The target is a transcriptional repressor from an Oscillospiraceae bacterium, a protein that turns genes down; the sequence shown may be one domain of it. The binder is a 64-residue minibinder, and the walk-through begins with its starting design.

Target sequence: MKQKRNTFQRKTVFETVGELLGHPTANQVYLKAREKCPNISRGTVYRNLNVLSDDKRINRIKVPGIVRYDSKLEPHYHFICTACHEVSDVPIPYQSQLNDRLAKDTGFKVNLHRTVFEGICEKCREE

Starting design: QSKEEIKEEKLKKLKKQEKKQIKDFAKEYREEFGVEDEDFEKDFKKYKKDLSDEYKYIEKKIMQ

Predicted starting complex, target first:
């Protein structure tokens, strides 16, 4: 019973991250997960977010400085609207050649870069 | 009430909210599992750090 409950709770947290738009915070995941698991604790949600992130099944990101979770694992870029503070994926392909150029120029081993574009989203531009 | 007094009042509310979320985290965990286990301390430390960073960001927006 305990082992099956833990599996269900982790699956629920994983699915919740994938269902939420806007790259949810841990609290947003918690509030949504309670709809399926009314008795799930904040601690259990947070533990499962950490496990899922450590296992590379979701990404833990900071945008800007607030921890959020992202079900898209491939390297990619984000946009934040400075008016409404919503975070979006952007369609620009990941530019791995920037990593290669930095490595060539410096001798660093470059594993990843992150970019957050800042501006005003289409919705906020219409207001 | 001055703009500075309104900001101070908002900051006091945020500190109270942060303390409450930390307390609720530990309480809910104990109620579900009974006693703290070794993973709890690691997760609790990380939770407090993440929450502190979030509240600092919100405080910066208030102070602008």
């Amino acid at each position: 019973m305990k082992q099956k409950r833990n599996t269900f709770q982790r699956k629920t947290v994983f699915e919740t991250v994938g269902e939420l738009l806007g790259h949810p915070t841990a609290n947003q995941v918690y509030l949504k997960a309670r709809e399926k698991c009314p008795n799930i604790s904040r601690g259990t949600v947070y533990r499962n977010l950490n496990v899922l992130s450590d296992d590379k099944r979701i990404n833990r990101i900071k945008v800007p400085g607030i921890v959020r979770y992202d079900s898209k694992l491939e390297p990619h870029y984000h946009f934040i609207c400075t008016a409404c503070h919503e975070v979006s994926d952007v369609p620009i392909p990941y530019q791995s050649q920037l990593n290669d150029r930095l490595a060539k120029d410096t001798g660093f081993k470059v594993n990843l870069h992150r970019t957050v574009f800042e501006g005003i989203c289409e919705k906020c531009r219409e207001e | 009430q001055s703009k500075e007094e309104i900001k101070e009042e908002k900051l006091k509310k945020l500190k109270k909210q942060e303390k409450k979320q930390i307390k609720d985290f530990a309480k809910e965990y104990r109620e579900e599992f009974g006693v703290e286990d070794e993973d709890f301390e690691k997760d609790f430390k990380k939770y407090k750090k993440d929450l502190s960073d979030e509240y600092k960001y919100i405080e910066k927006k208030i102070m602008q």

The starting design lay against the target with two helices joined by a short loop. On helix 1, the binder's F25 packed against the target's R42, G43 and Y46. Its neighbor E28 formed a salt bridge with the target's R42, Y29 hydrogen-bonded to the target's R47, and E32 hydrogen-bonded to the target's Q9, S41 and T44. In the loop, the binder's D37 formed a salt bridge with the target's R47. On helix 2, D43 paired with that same arginine, K46 and Y47 packed on the target's Y46, and D50 reached the target's Y46 and R60. Farther along, D53 formed a salt bridge with the target's K62, E54 and Y57 packed on the target's I66, and K61 lay against the target's H85. The site therefore combines positive charge, from several arginines and a lysine, with an aromatic residue, Y46, near its center. Every structure here, and every change in binding, is a computer model's prediction; nothing was measured in a laboratory.

The first round made the replacement E28D on helix 1. Predicted affinity was about the same, so the starting design remained the best design so far. E28 had packed on the target's S41 and R42, with both a salt bridge to R42 and a hydrogen bond to that residue's backbone. D28 kept the salt bridge and the packing on S41 but lost the backbone hydrogen bond. Aspartate carries the same negative charge on a shorter side chain, which probably explains why the main attraction survived.

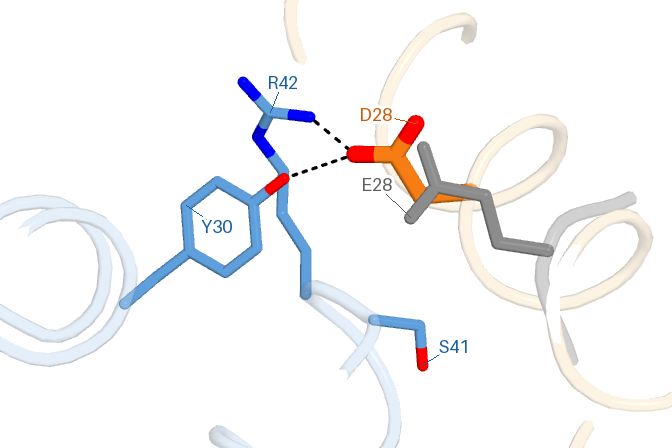
Close-up of E28D, with the old side chain in gray, the new one in orange and the target's Y30, S41 and R42 in blue. Only one of the repeated predictions is pictured each time, with dashes for its possible hydrogen bonds; only those that persist from model to model count as bonds in the text.

The next round tried F33Y, also on helix 1. This variant was predicted to bind more tightly than the starting design and became the best design so far. F33 had made only slight contact with the target's R5 and T44. Y33 hydrogen-bonded to T44 and packed on both T44 and R47. The gain came despite losses nearby, where the binder's E28 gave up its salt bridge with R42 and E32 its hydrogen bonds to S41 and T44. Tyrosine adds a polar hydroxyl to phenylalanine's ring, and the new hydrogen bond is a likely part of the benefit.

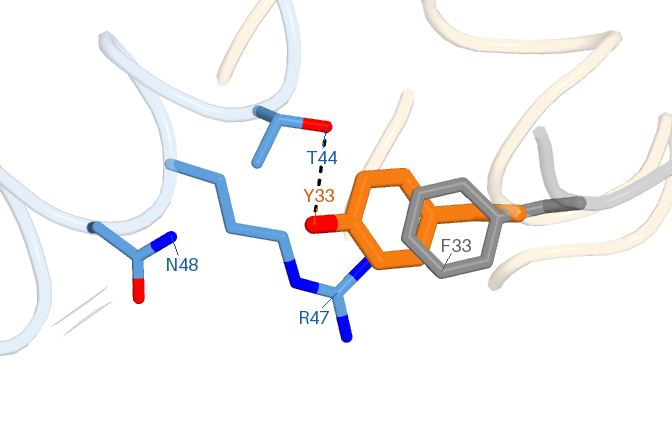
Close-up of F33Y, with the old binder laid onto the new pose and the target's T44, R47 and N48 shown.

With Y33 in place, the following round made the replacement E32K. Predicted affinity was lower, and the F33Y design stayed the best so far. E32 had formed a salt bridge with the target's R5. K32 sat near R5, N6, Q9 and T44 without making a firm contact with any of them, and the binder's E28 lost its hydrogen bond to the backbone of R42. Swapping a negative side chain for a positive one beside an arginine probably turned attraction into repulsion.

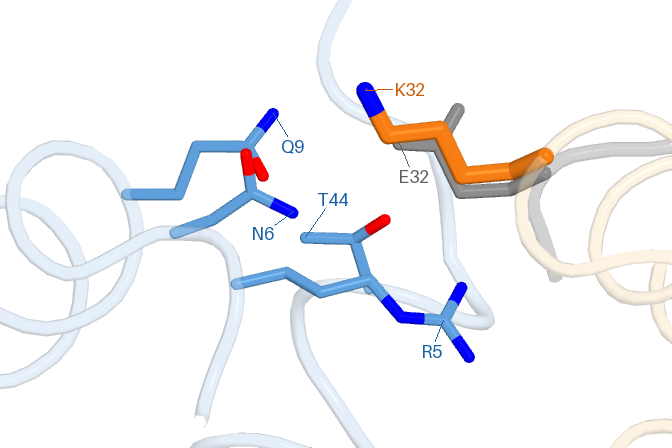
Close-up of E32K, with the target's R5, N6, Q9 and T44 shown.

F25I/D43A came next, one replacement on each helix. The pair was predicted to bind far more weakly, so the best design so far did not change. In that design, F25 packed on the target's R42, G43 and Y46, while D43 hydrogen-bonded to the target's N50. The model could not place the variant dependably, so its new contacts cannot be read. Isoleucine lacks phenylalanine's aromatic ring and alanine cannot replace aspartate's hydrogen bond, but the round does not show which change did more harm.

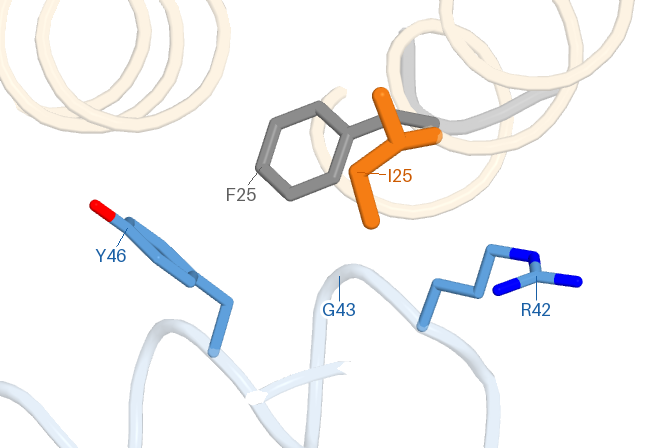
Close-up of F25I, with the variant laid onto the earlier design's pose and the target's R42, G43 and Y46 shown.

Another round paired Q21N/Y29Q, both on helix 1. Predicted affinity fell, and the F33Y design was kept. N21 gained a hydrogen bond to the target's R42, where Q21 had made only loose contact. Y29, however, had packed on the target's G43 and R47 and hydrogen-bonded to R47, and Q29 kept little of that. Several contacts elsewhere were gained and others lost. The smaller, non-aromatic side chain at position 29 may account for the drop, though the two replacements were not tested apart.

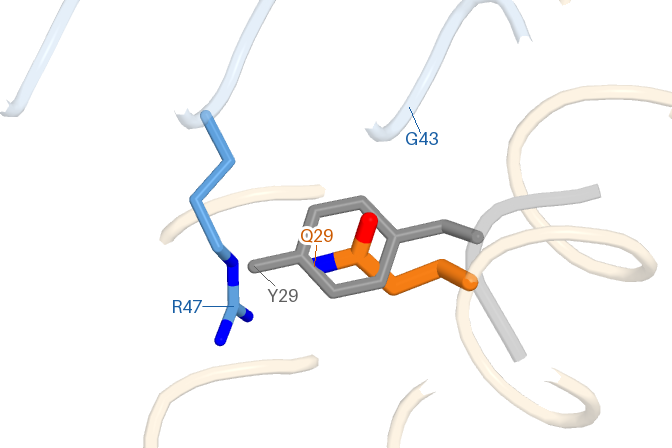
Close-up of Y29Q, with the target's G43 and R47 shown.

K46F/D53Q placed two replacements on helix 2. The variant was predicted to bind more tightly than the F33Y design, and it became the best design so far. K46 had packed on the target's Y46 and R60 and hydrogen-bonded to N50, but its positive charge sat close to that of R60. F46 packed on all three residues without that clash of charge. At position 53, a salt bridge with the target's K62 gave way to packing on G65 and I66. Removing a like charge and adding an aromatic ring next to the target's Y46 plausibly helped, but the share owed to each replacement is unknown.

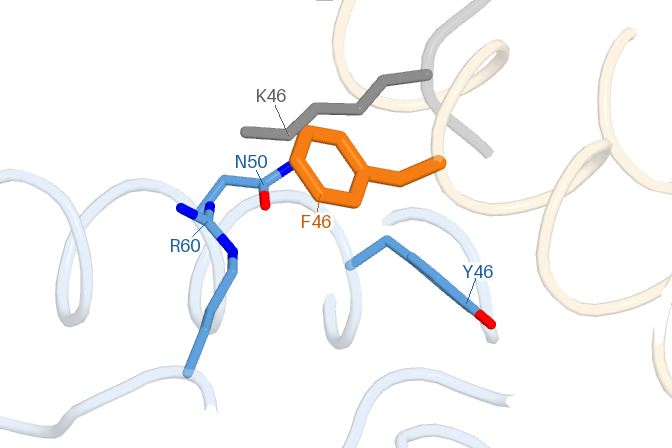
Close-up of K46F, with the target's Y46, N50 and R60 shown.

Y33A then tested position 33 alone in the new background. Predicted affinity was far lower, so the design carrying Y33, F46 and Q53 stayed in place. Y33 had hydrogen-bonded to the target's T44 and packed on T44 and R47. The model gave no reliable placement for the alanine variant, so what replaced those contacts is unclear. Alanine has neither a ring nor a hydroxyl, and so could not supply either kind of contact.

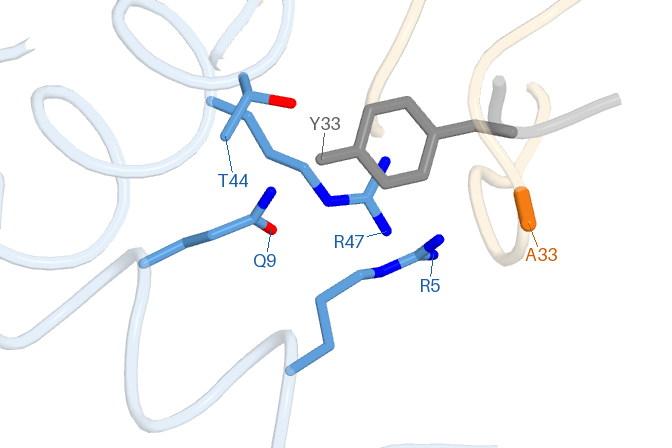
Close-up of Y33A, with the variant laid onto the earlier design's pose and the target's R5, Q9, T44 and R47 shown.

D43A/D50S changed two acidic residues on helix 2. The model predicted much weaker binding, and the best design so far was unchanged. D43 had packed on the target's Y46 and R47 and hydrogen-bonded to N50; A43 kept only the packing on R47. D50 had hydrogen-bonded to Y46 and to the backbone of V67 and had packed on Y46 and I66, whereas S50 only grazed Y46. Serine is smaller and uncharged, which may explain the loss around position 50, although A43 could also have contributed.

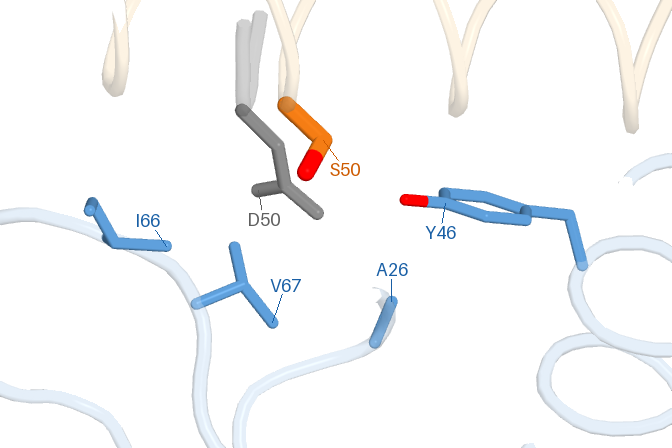
Close-up of D50S, with the target's A26, Y46, I66 and V67 shown.

In the round with F46N/E54H, predicted affinity was again far lower, and neither replacement was carried forward. F46 had packed on the target's Y46, N50 and R60. N46 kept only a hydrogen bond from its own backbone to Y46, so its side chain added no listed contact. H54 packed on the target's I66 more firmly than E54 had, and D50 gained a salt bridge with R60, yet neither offset the fall. A small polar side chain is a poor substitute for an aromatic one beside Y46, which is the likelier source of the loss.

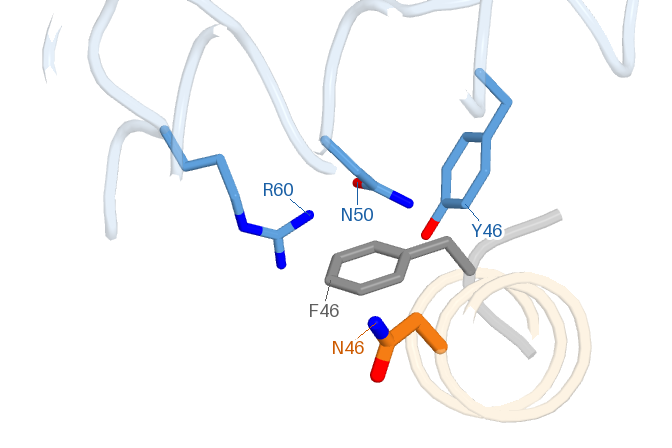
Close-up of F46N, with the target's Y46, N50 and R60 shown.

Y33T/E54L followed, with one replacement on each helix. It was predicted to bind far more weakly, leaving the best design so far as it was. Y33 had contacted the target's T44 and R47, while E54 had only brushed against I66. No trustworthy pose emerged for the variant, so neither new side chain can be assigned contacts. Threonine keeps a hydroxyl but has no aromatic ring, which suggests that a hydroxyl alone is not enough at position 33; L54 may also have played a part.

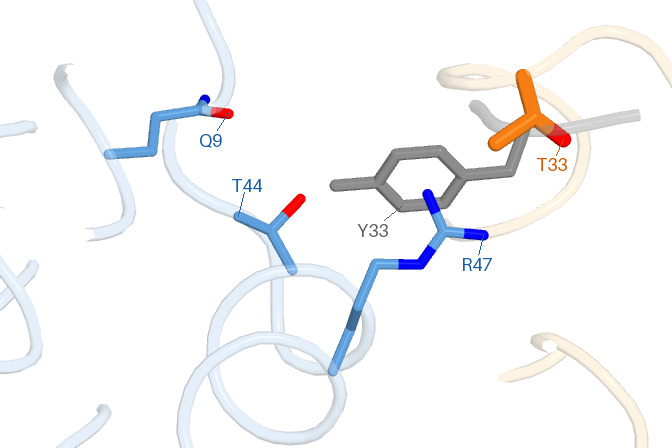
Close-up of Y33T, with the target's Q9, T44 and R47 shown.

D39K/F46K introduced two lysines on helix 2. Predicted affinity dropped sharply, and the design before it was retained. D39 had formed a salt bridge with the target's R47, but K39 set a positive charge beside it. K46 recovered a hydrogen bond to N50 and still packed on Y46, N50 and R60, yet it again lay close to the positive R60. Both replacements put like charges together, so repulsion is a reasonable explanation, with no way to divide it between them.

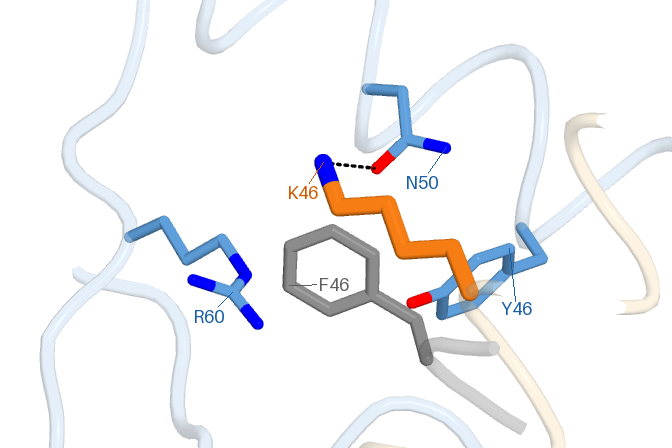
Close-up of F46K, with the target's Y46, N50 and R60 shown.

Y29F was a single replacement on helix 1. It was predicted to bind far more weakly, and Y29 was kept. Y29 had packed on the target's G43 and hydrogen-bonded to R47. The variant's pose was too uncertain to show what F29 did. Because the two side chains differ only by a hydroxyl, the lost hydrogen bond to R47 is the natural suspect.

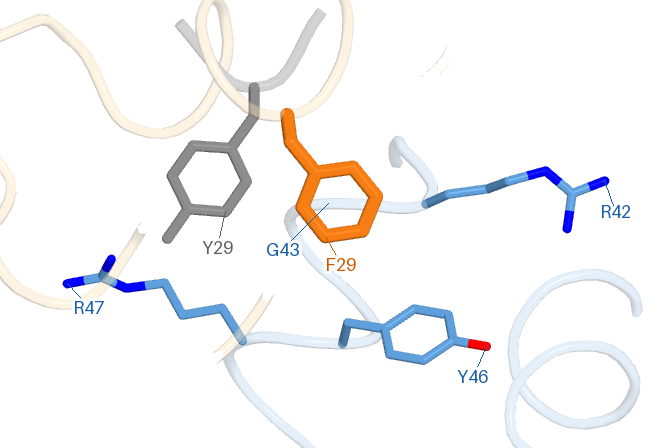
Close-up of Y29F, with the target's R42, G43, Y46 and R47 shown.

D43A/F46V reduced two neighboring side chains on helix 2. Predicted affinity was lower, though the fall was not among the largest, and the best design so far held its place. A43 still packed on the target's Y46 but lost the contact with R47 and the hydrogen bond to N50. V46 also packed on Y46 but no longer reached N50 or R60. Valine is hydrophobic but smaller than phenylalanine, so reduced coverage probably contributed, alongside whatever A43 cost.

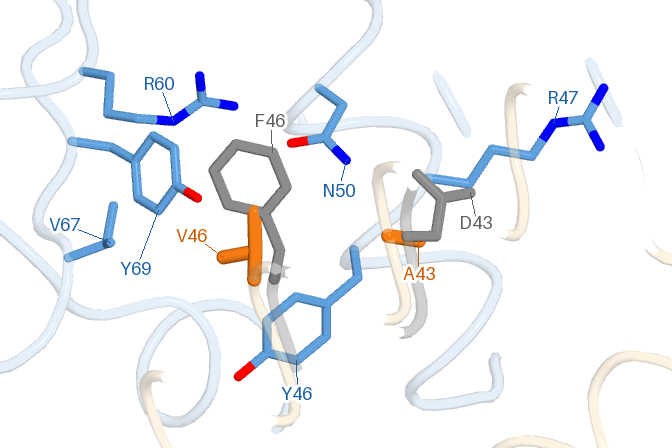
Close-up of F46V and D43A, with the target's Y46, R47, N50, R60, V67 and Y69 shown.

F25Y/K42V made one replacement on each helix. The prediction was much weaker binding, and both original residues stayed. F25 had packed on the target's R42, G43 and Y46. K42 had packed on N50 and formed a salt bridge with D54, despite sitting near the positive R60. The variant had no dependable pose. Valine has no charge with which to pair with D54, while tyrosine adds a polar group to a side chain that had been making packing contacts; either could have hurt.

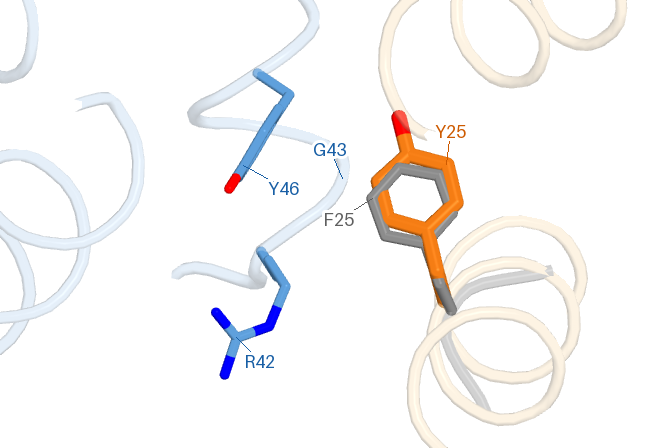
Close-up of F25Y, with the target's R42, G43 and Y46 shown.

D43L tested position 43 by itself. Predicted affinity was essentially level with that of the best design so far, which was therefore left alone. D43 had packed on the target's Y46 and R47 and hydrogen-bonded to N50, whereas L43 packed on all three. Nearby, K42 lost its salt bridge with D54 and its packing on N50. Leucine's hydrophobic bulk may have made up for the lost polar contacts.

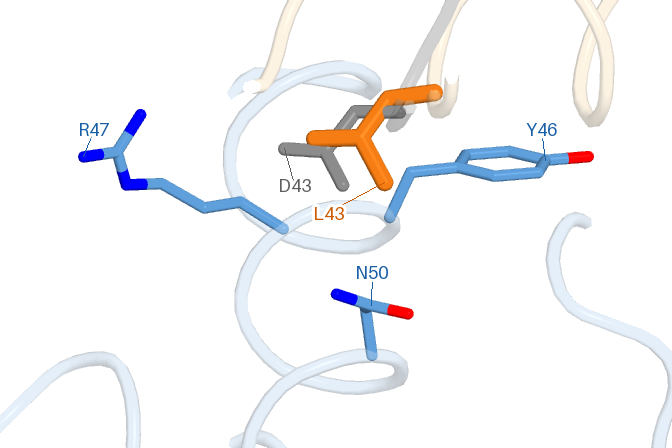
Close-up of D43L, with the target's Y46, R47 and N50 shown.

K42H/Y47W altered two more helix 2 positions. Predicted affinity was far lower, and the replacements were dropped. H42 held no steady contact with the target, in place of K42's packing on N50 and salt bridge with D54. W47 still packed on the target's Y46, as Y47 had. The whole pose shifted, however: E28 regained its contacts with R42, while D43 lost its packing on Y46 and R47. Losing the charge pair with D54 may have mattered, but the shift prevents a clean explanation.

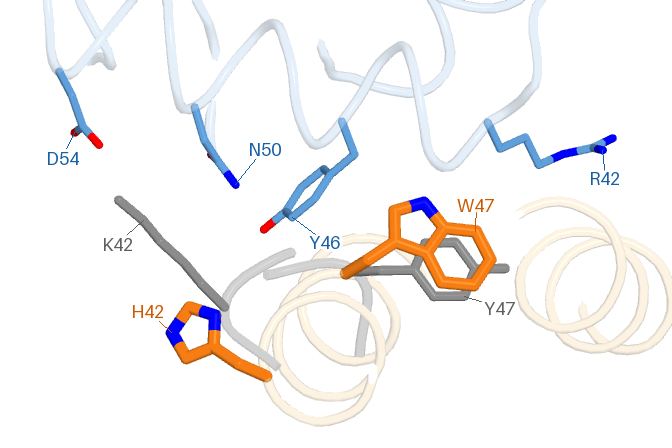
Close-up of Y47W and K42H, with the target's R42, Y46, N50 and D54 shown.

D43V returned to position 43 alone. Its predicted affinity was about equal to that of the best design so far, which again stayed as it was. V43 kept the packing on the target's Y46 and R47 but not the hydrogen bond to N50, and nearby D39 and K42 each lost some packing. As with leucine, a hydrophobic side chain seems able to stand in for aspartate here.

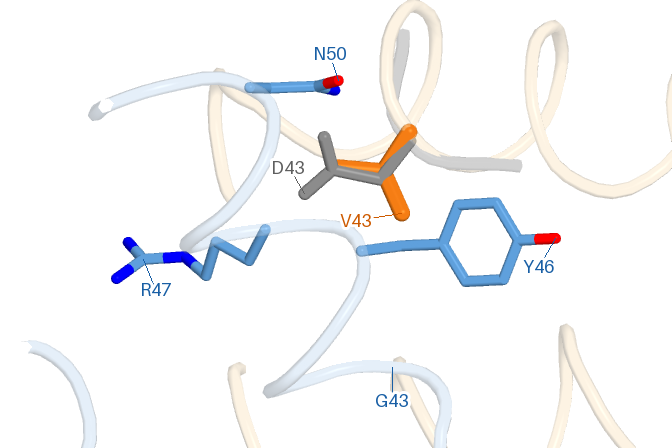
Close-up of D43V, with the target's G43, Y46, R47 and N50 shown.

The best design overall was therefore the one carrying F33Y, K46F and D53Q, and its predicted affinity was far higher than that of the starting design.

Final design: QSKEEIKEEKLKKLKKQEKKQIKDFAKEYREEYGVEDEDFEKDFKFYKKDLSQEYKYIEKKIMQ

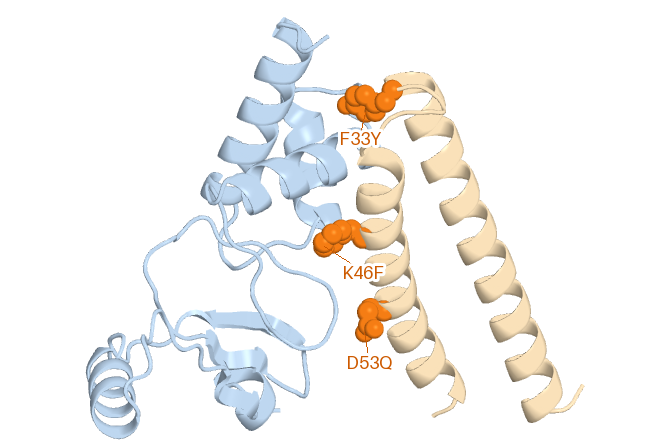
The whole final complex, with the target in pale blue, the binder in pale orange and the side chains that differ from the start as orange spheres.

Taken together, the predictions favor a binder that places aromatic side chains around the target's Y46 and R47 and negative charges near its arginines. The clearest lessons come from replacements tested alone. Position 33 favors tyrosine, since phenylalanine ranked lower and alanine far lower. Position 29 also favors tyrosine, with its hydroxyl as well as its ring. Position 32 favors glutamate over lysine near R5. Position 28 tolerates either acid, and position 43 accepts aspartate, leucine or valine about equally; alanine there appeared only in losing pairs.

Other lessons are less certain because replacements came together. Phenylalanine looks best at position 46, where lysine, asparagine and valine all belonged to weaker variants. Phenylalanine at 25, aspartate at 39 and 50, lysine at 42 and tyrosine at 47 are also worth keeping, as every variant that changed them was predicted to bind more weakly. Glutamine at 53 arrived with F46, so its own value is unknown, and position 54 remains unsettled. The main things to avoid are positive side chains beside R5, R47 or R60, and small or ring-free replacements for the aromatic residues that hold the center of the interface.